The target is a TlpA family protein disulfide reductase from Pseudomonadota.

Target sequence: MINKYLAVCFGILFLTSTQGFAKPAPNFSLVNAAGTQVSLNDYKGKVVLIDFWASWCIPCRLSFPWMNDMQQKYQRQGLEVVSINLDKEPAERQRFLKKYNAKFTVLIDAEGKTPEQYKVLGMPTSYLLNRSGEIVTKHIGFKQSKTTQYEAEILAELNK

Starting minibinder: QFKPGLDKKDLKKLQKLLEKDKDPKDAVIVVLPKDTSPEKILEVVREIFKETDNPITVILFENGKGVAFKFEKDGNEEEEAKLLAKKKKELKQ

Computed backbone of the complex, before any changes:
């Protein structure tokens, strides 16, 4: 009788203990528009919001004002917003940025290796990295109505 | 499979296709090769819907020719699959 109940209770406890470990983000080493090389390792100790975008991705622009606000609001607390532009033609990236100003880092990946490593299926897609460089949150798409939740996720990582 | 970089000619045609589409501003945009099977397209769409409620626009695009398909999280998958097959047939012409 006791062994039967202990096995059931033990099984229930394990079903409620669904803990996964965050995984290291794939590395990158990319240049910005000025030609400066930037790697993921340069952000060790920072909370990093990575955003994948291209000029032809009309919905991708929606997050830019919010990402500007996050960079300004939380940079002193250790947030870095790092966008990865996937355009092949520099003029297309430049035209987009002239219209949708970025106050955060813009890295260039015209070959598309980084989104392949991150297994990006569509855009916009973002990844939140903890201070150890591990992916803790992934968002496919951007919703203005969810920006309070997105900000709370950033704050939770900043306060750890 | 995800190949986001486009030359100038293809970029203009993709932008024109997206402008004709009255997509919600919060859509997730997926660009796939022209010959991607309907089964693979639906597999990608299902995978994305595990992560988001946002509508999805899939663009089959290659060599300046393309067609767009729309998917909703609560959409009728049979109707979406029928429309997908019809539009893919039109793309080959």
């Amino acid at each position: 009788m006791i062994n039967k109940y202990l096995a059931v209770c033990f099984g229930i406890l394990f079903l409620t203990s669904t803990q996964g470990f965050a995984k290291p983000a794939p590395n990158f080493s990319l240049v910005n528009a000025a030609g400066t090389q930037v790697s993921l390792n340069d952000y060790k100790g920072k909370v990093v919001l990575i955003d994948f975008w291209a000029s032809w991705c009309i919905p991708c622009r929606l997050s830019f004002p919010w990402m500007n606000d996050m960079q300004q609001k939380y940079q002193r607390q250790g947030l870095e917003v790092v966008s990865i532009n996937l355009d092949k033609e520099p003029a297309e990236r430049q035209r987009f940025l002239k219209k949708y100003n970025a106050k955060f880092t813009v890295l260039i990946d015209a070959e598309g290796k980084t989104p392949e490593q991150y297994k990006v299926l569509g855009m916009p897609t973002s990844y939140l990295l903890n201070r150890s460089g591990e992916i803790v949150t992934k968002h496919i798409g951007f919703k203005q109505s969810k920006t309070t939740q997105y900000e709370a996720e950033i704050l939770a990582e900043l306060n750890k | 499979q995800f190949k986001p970089g486009l030359d100038k000619k293809d970029l203009k045609k993709l932008q024109k296709l997206l402008e004709k589409d009255k997509d919600p501003k919060d859509a997730v945009i997926v660009v796939l090769p022209k010959d991607t099977s309907p089964e693979k397209i639906l597999e990608v769409v299902r995978e994305i819907f595990k992560e988001t409620d946002n509508p999805i626009t899939v663009i089959l695009f290659e060599n300046g020719k393309g067609v767009a398909f729309k998917f909703e999280k609560d959409g009728n998958e049979e109707e979406e699959a029928k429309l997908l097959a019809k539009k893919k047939k039109e793309l080959k012409q």

All structures and outcomes described here are computed by a structural model, so they are plausible predictions that no measurement has confirmed.

What happens when the binder takes the mutations D26T and V30I? The pair is predicted to be damaging, and the starting design remains the reference. In a binder loop, D26 forms a salt bridge with target K143, whereas the uncharged threonine only grazes target P59. Position 30, on the first strand, has little contact as either valine or isoleucine, so the lost charge pair is the likelier cause.

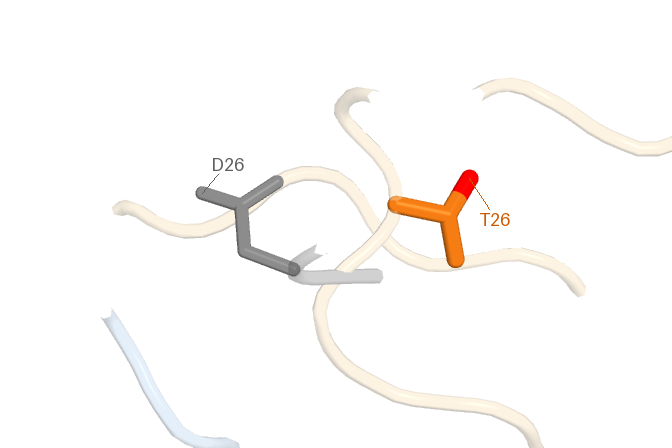
D26T is shown with the old binder laid onto the new pose, the old side chain gray and the new orange; target residues, blue in close-ups, are too distant to be drawn here. Dashes in these pictures mark polar contacts in a single prediction; the text counts only contacts that most of the models share.

How does the binder fare with L6E and V31I? This mutant is computed to be neutral and is not kept. Loop position 6 stays at the fringe of the interface, and isoleucine at strand position 31 rests against target W56 just as valine does. Binder P4 trades its backbone hydrogen bond to W56 and its contact with target L86 for packing against W56, while binder F2 picks up L86.

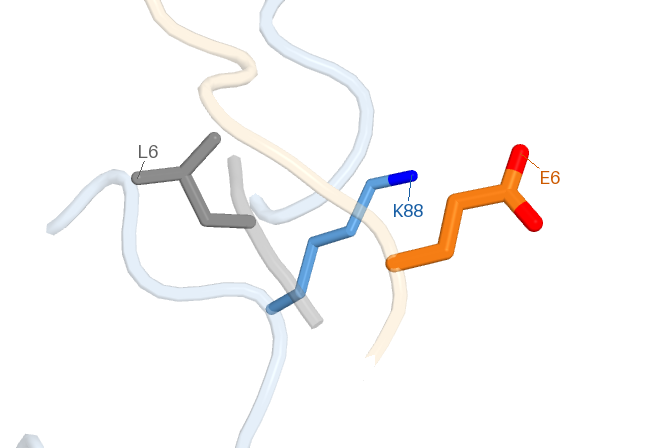
L6E is shown beside target K88, with the old binder laid onto the new pose.

What if two loop residues grow, through P4M and T52F? The result is computed to be unfavorable, so both are dropped. Methionine lies against target W56 but lacks the proline's backbone hydrogen bond to it and its contact with target L86. T52 touches target I140 and hydrogen-bonds to its backbone; phenylalanine, which has no hydroxyl, meets target G141 and K143 instead. Binder D26 also loses its salt bridge to K143. The lost polar bonds may explain the cost, though neither mutation can be singled out.

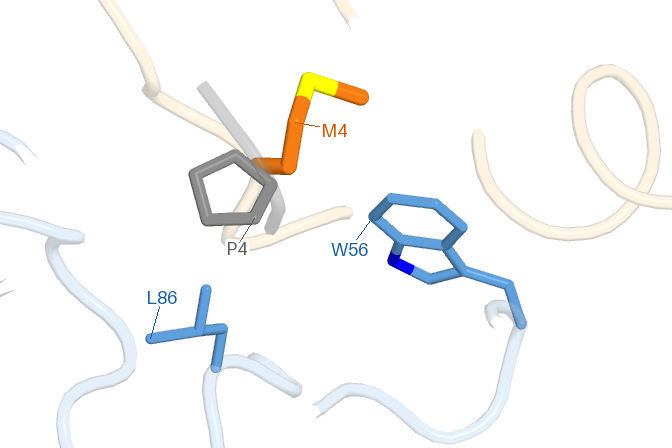
P4M is shown with target W56 and L86.

What comes of replacing two leucines, with L6H and L11E? The swaps are predicted to be tolerated, leaving the reference as it is. H6 only brushes target K88. On the first helix, E11 keeps the leucine's contact with target W56, leaves target E92 and hydrogen-bonds to the backbone of K88. It also brings negative charge near target D87, and binder P4 loses its backbone hydrogen bond, so gains and losses may cancel.

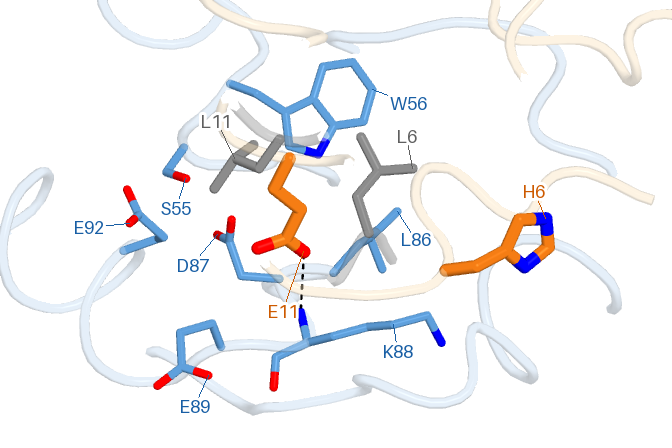
L11E and L6H are shown with target S55, W56, L86, D87, K88, E89 and E92.

How about P4F together with L11N? This mutant is predicted to be advantageous and becomes the reference. F4 retains the backbone hydrogen bond to target W56 and the contact with L86, and its ring extends to target P115, V120 and M123, a nonpolar patch suited to an aromatic group. N11 still lies against target W56 and E92, while its neutral amide adds hydrogen bonds to target S55 and D87. Farther along the helix, binder L18 and E19 now reach target I58. Either mutation, or both, could supply the gain.

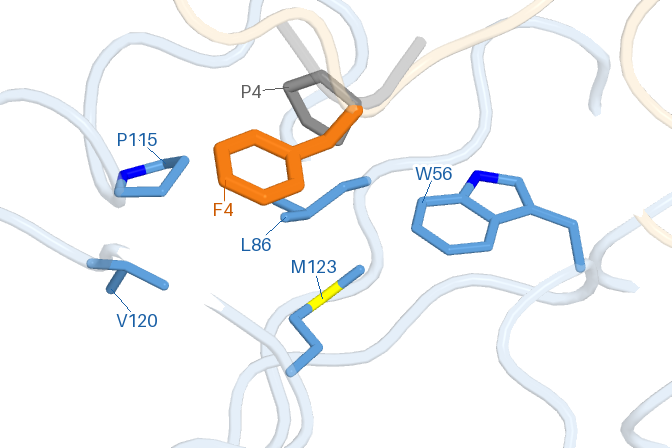
P4F is shown among target W56, L86, P115, V120 and M123.

With F4 and N11 in place, what do F4K and E51M do? They are computed to make little difference and are not adopted. Lysine leaves the nonpolar patch and only skims target A110 and E111. However, binder F2 gains contacts with target W56, L86 and P115, which may compensate. On the second helix, M51 gives up the glutamate's salt bridge to target K138 but still lies against K138 and I140.

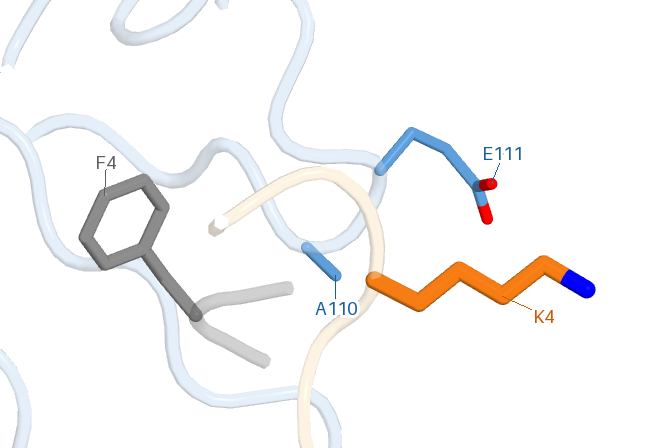
F4K is shown near target A110 and E111, with the old binder laid onto the new pose.

Do the conservative mutations F4Y and D7E change anything? Their net effect is predicted to be neutral, and the reference stands. Tyrosine keeps most of the phenylalanine's contacts, losing target M123 but adding a hydrogen bond to the backbone of target V120. At loop position 7, where aspartate has little contact, the longer glutamate puts its charge near target E89, possibly offsetting any benefit.

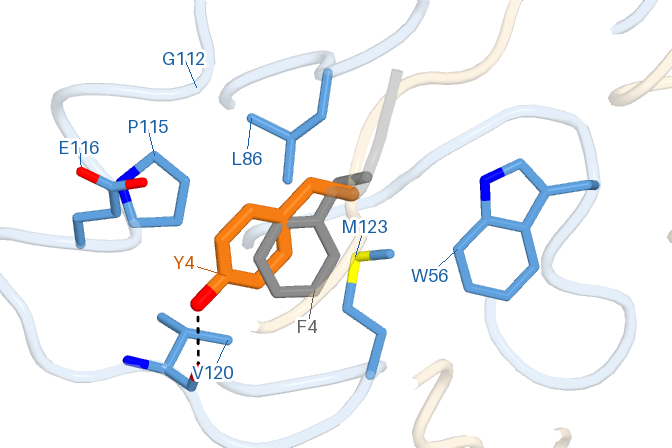
F4Y is shown with target W56, L86, G112, P115, E116, V120 and M123.

What happens when the first strand receives V30Y and V31H? The combination is computed to be unfavorable and is discarded. Y30 makes fuller contact with target L121 than valine does, but H31 loses the valine's hold on target W56, and binder E51 no longer packs against target K138. A polar ring may be a poor substitute for a branched hydrocarbon beside W56, although the bulky tyrosine could share the blame.

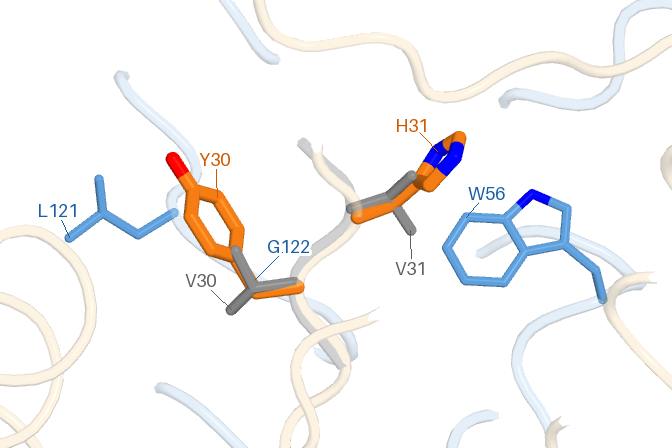
V30Y and V31H are shown with target W56, L121 and G122.

How do the helices respond to E19H and E51S? Together these are predicted to be tolerated, but are not carried forward. H19 meets target I58 as the glutamate does. The short serine keeps target I140 while losing K138, salt bridge included. As with methionine at this position, the result suggests that this charge pair is dispensable.

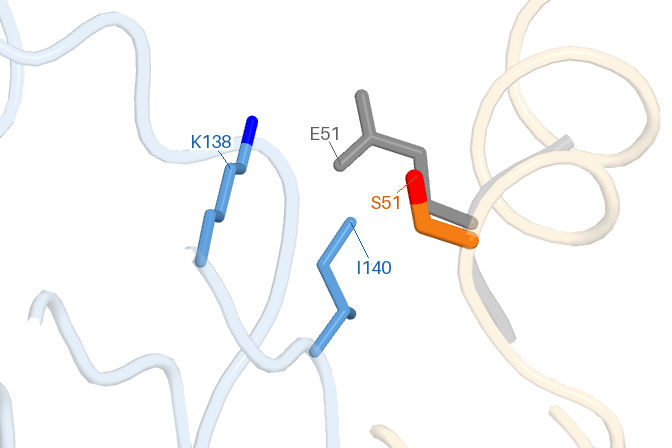
E51S is shown with target K138 and I140.

What follows from the loop mutations F4N and D53E? No real change is computed, so the reference stays. N4 exchanges the ring's packing and the bond to target W56 for a backbone-to-backbone hydrogen bond with target E111. Binder F2 again takes up target W56, L86 and P115, suggesting that either phenylalanine can cover the patch. E53 loses the aspartate's salt bridge to target K146 without evident cost.

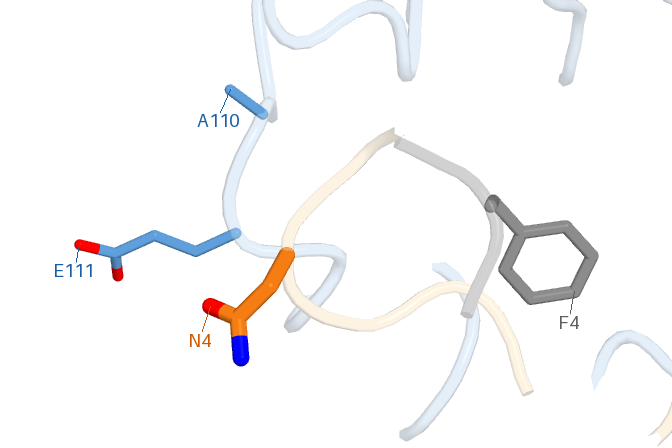
F4N is shown near target A110 and E111, with the old binder laid onto the new pose.

What is the effect of N11A with E80F? The mutant is predicted to be tolerated, without displacing the reference. Alanine cannot make the amide's hydrogen bonds to target S55 and D87, and it scarcely reaches target W56. Position 80, on the third helix, has no lasting target contact in either form. The N11 hydrogen bonds therefore seem unnecessary in this setting.

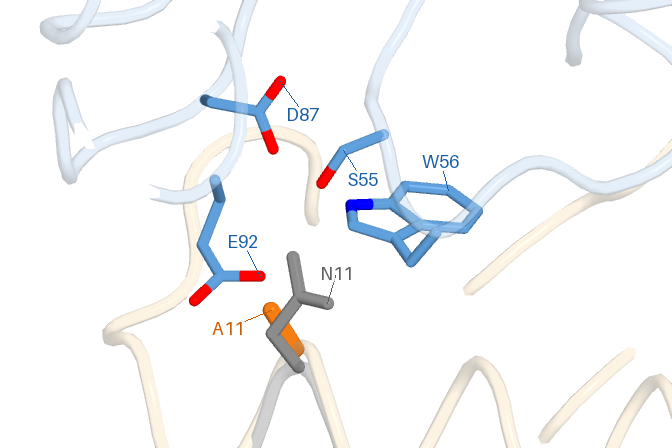
N11A is shown with target S55, W56, D87 and E92.

Where do F2P and K25E lead? This pair is computed to be favorable, and both loop mutations join the reference. Proline keeps the phenylalanine's contact with target L121, which binder V30 now also engages. E25 settles against target L62, which the lysine only brushes. In the starting design K25 lies near the positive target R61, so reversing the charge may suit this region. No new salt bridge appears, however, and the modest contact changes do not fully explain the gain.

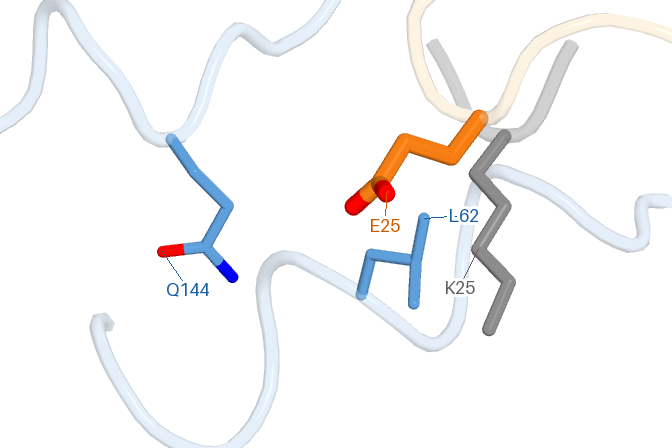
K25E is shown with target L62 and Q144.

What if this reference takes G5I and N11A? The outcome is predicted to be neutral, and neither is retained. Where the loop glycine hardly meets the target, isoleucine lies against target L86, K88, A110, E111 and G112. A11 again loses the amide's hydrogen bonds, and binder I29 slips off target W56. The added surface at position 5 brings no net benefit in this pairing.

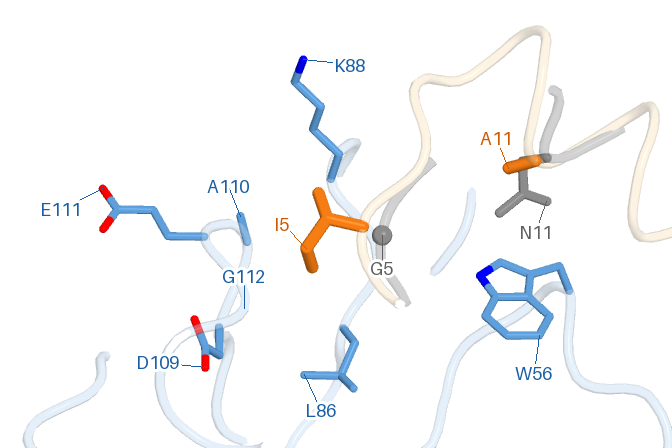
G5I and N11A are shown with target W56, L86, K88 and D109 through G112.

Does N11A behave differently alongside L32F? Once more it is predicted to be tolerated, and the reference is unchanged. Strand position 32 makes no stable target contact as leucine or phenylalanine. The N11 hydrogen bonds vanish, while binder K8 gains a backbone hydrogen bond to target E89 and contact with target E92, perhaps helping to seat this end of the helix.

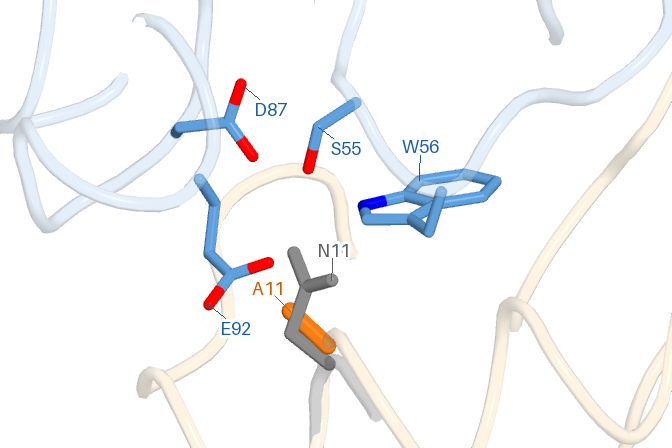
N11A is shown beside target S55, W56, D87 and E92.

What do the helix mutations L14V and E47K bring? They are computed to leave the design about level and are not taken up. The smaller V14 still reaches target W56, although binder L18 loses its contact with that ring. K47 leans on target L121, which glutamate only grazes, presumably using the hydrocarbon part of its side chain.

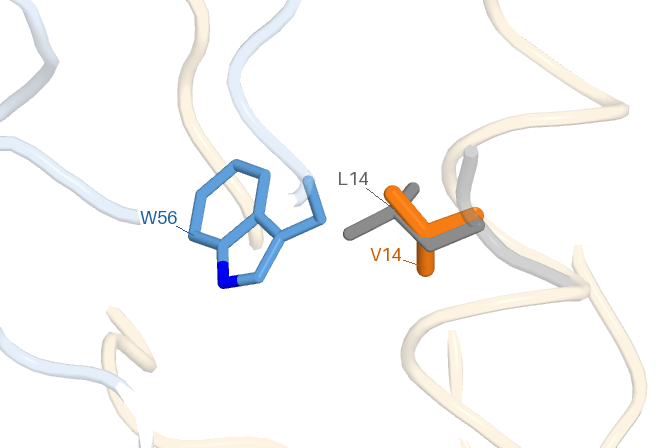
L14V is shown with target W56.

The best design overall carries F2P, P4F, L11N and K25E. It is predicted to improve on the start, and its interface is modelled with confidence.

Final sequence: QPKFGLDKKDNKKLQKLLEKDKDPEDAVIVVLPKDTSPEKILEVVREIFKETDNPITVILFENGKGVAFKFEKDGNEEEEAKLLAKKKKELKQ

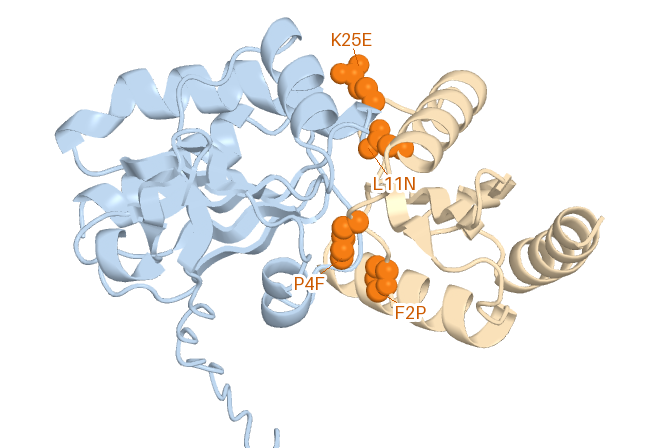
The whole final complex is shown with the target pale blue, the binder pale orange and the side chains that differ from the start as orange spheres.

The predictions favor a binder that surrounds target W56 with mostly nonpolar side chains, here L14, L18, I29 and V31, while the backbone of I29 pairs with target M123. They also favor an aromatic ring on the patch around target L86 and P115. Phenylalanine or tyrosine at binder position 4 serves, and polar replacements are seen to be tolerated only with F2 available to fill in. Target L121 and I140 are covered by compact or branched side chains at binder positions 2, 28, 30, 44 and 48, and P2 with E25 is preferred to F2 with K25.

Among polar contacts, the predictions favor keeping an acid at binder position 26 for target K143 and threonine at 52 for the backbone of target I140. Replacing either, or putting tyrosine and histidine at 30 and 31, is best avoided, though each warning rests on a double mutant. Binder positions 11, 51 and 53 appear more forgiving, losing their hydrogen bonds or salt bridges with little predicted effect.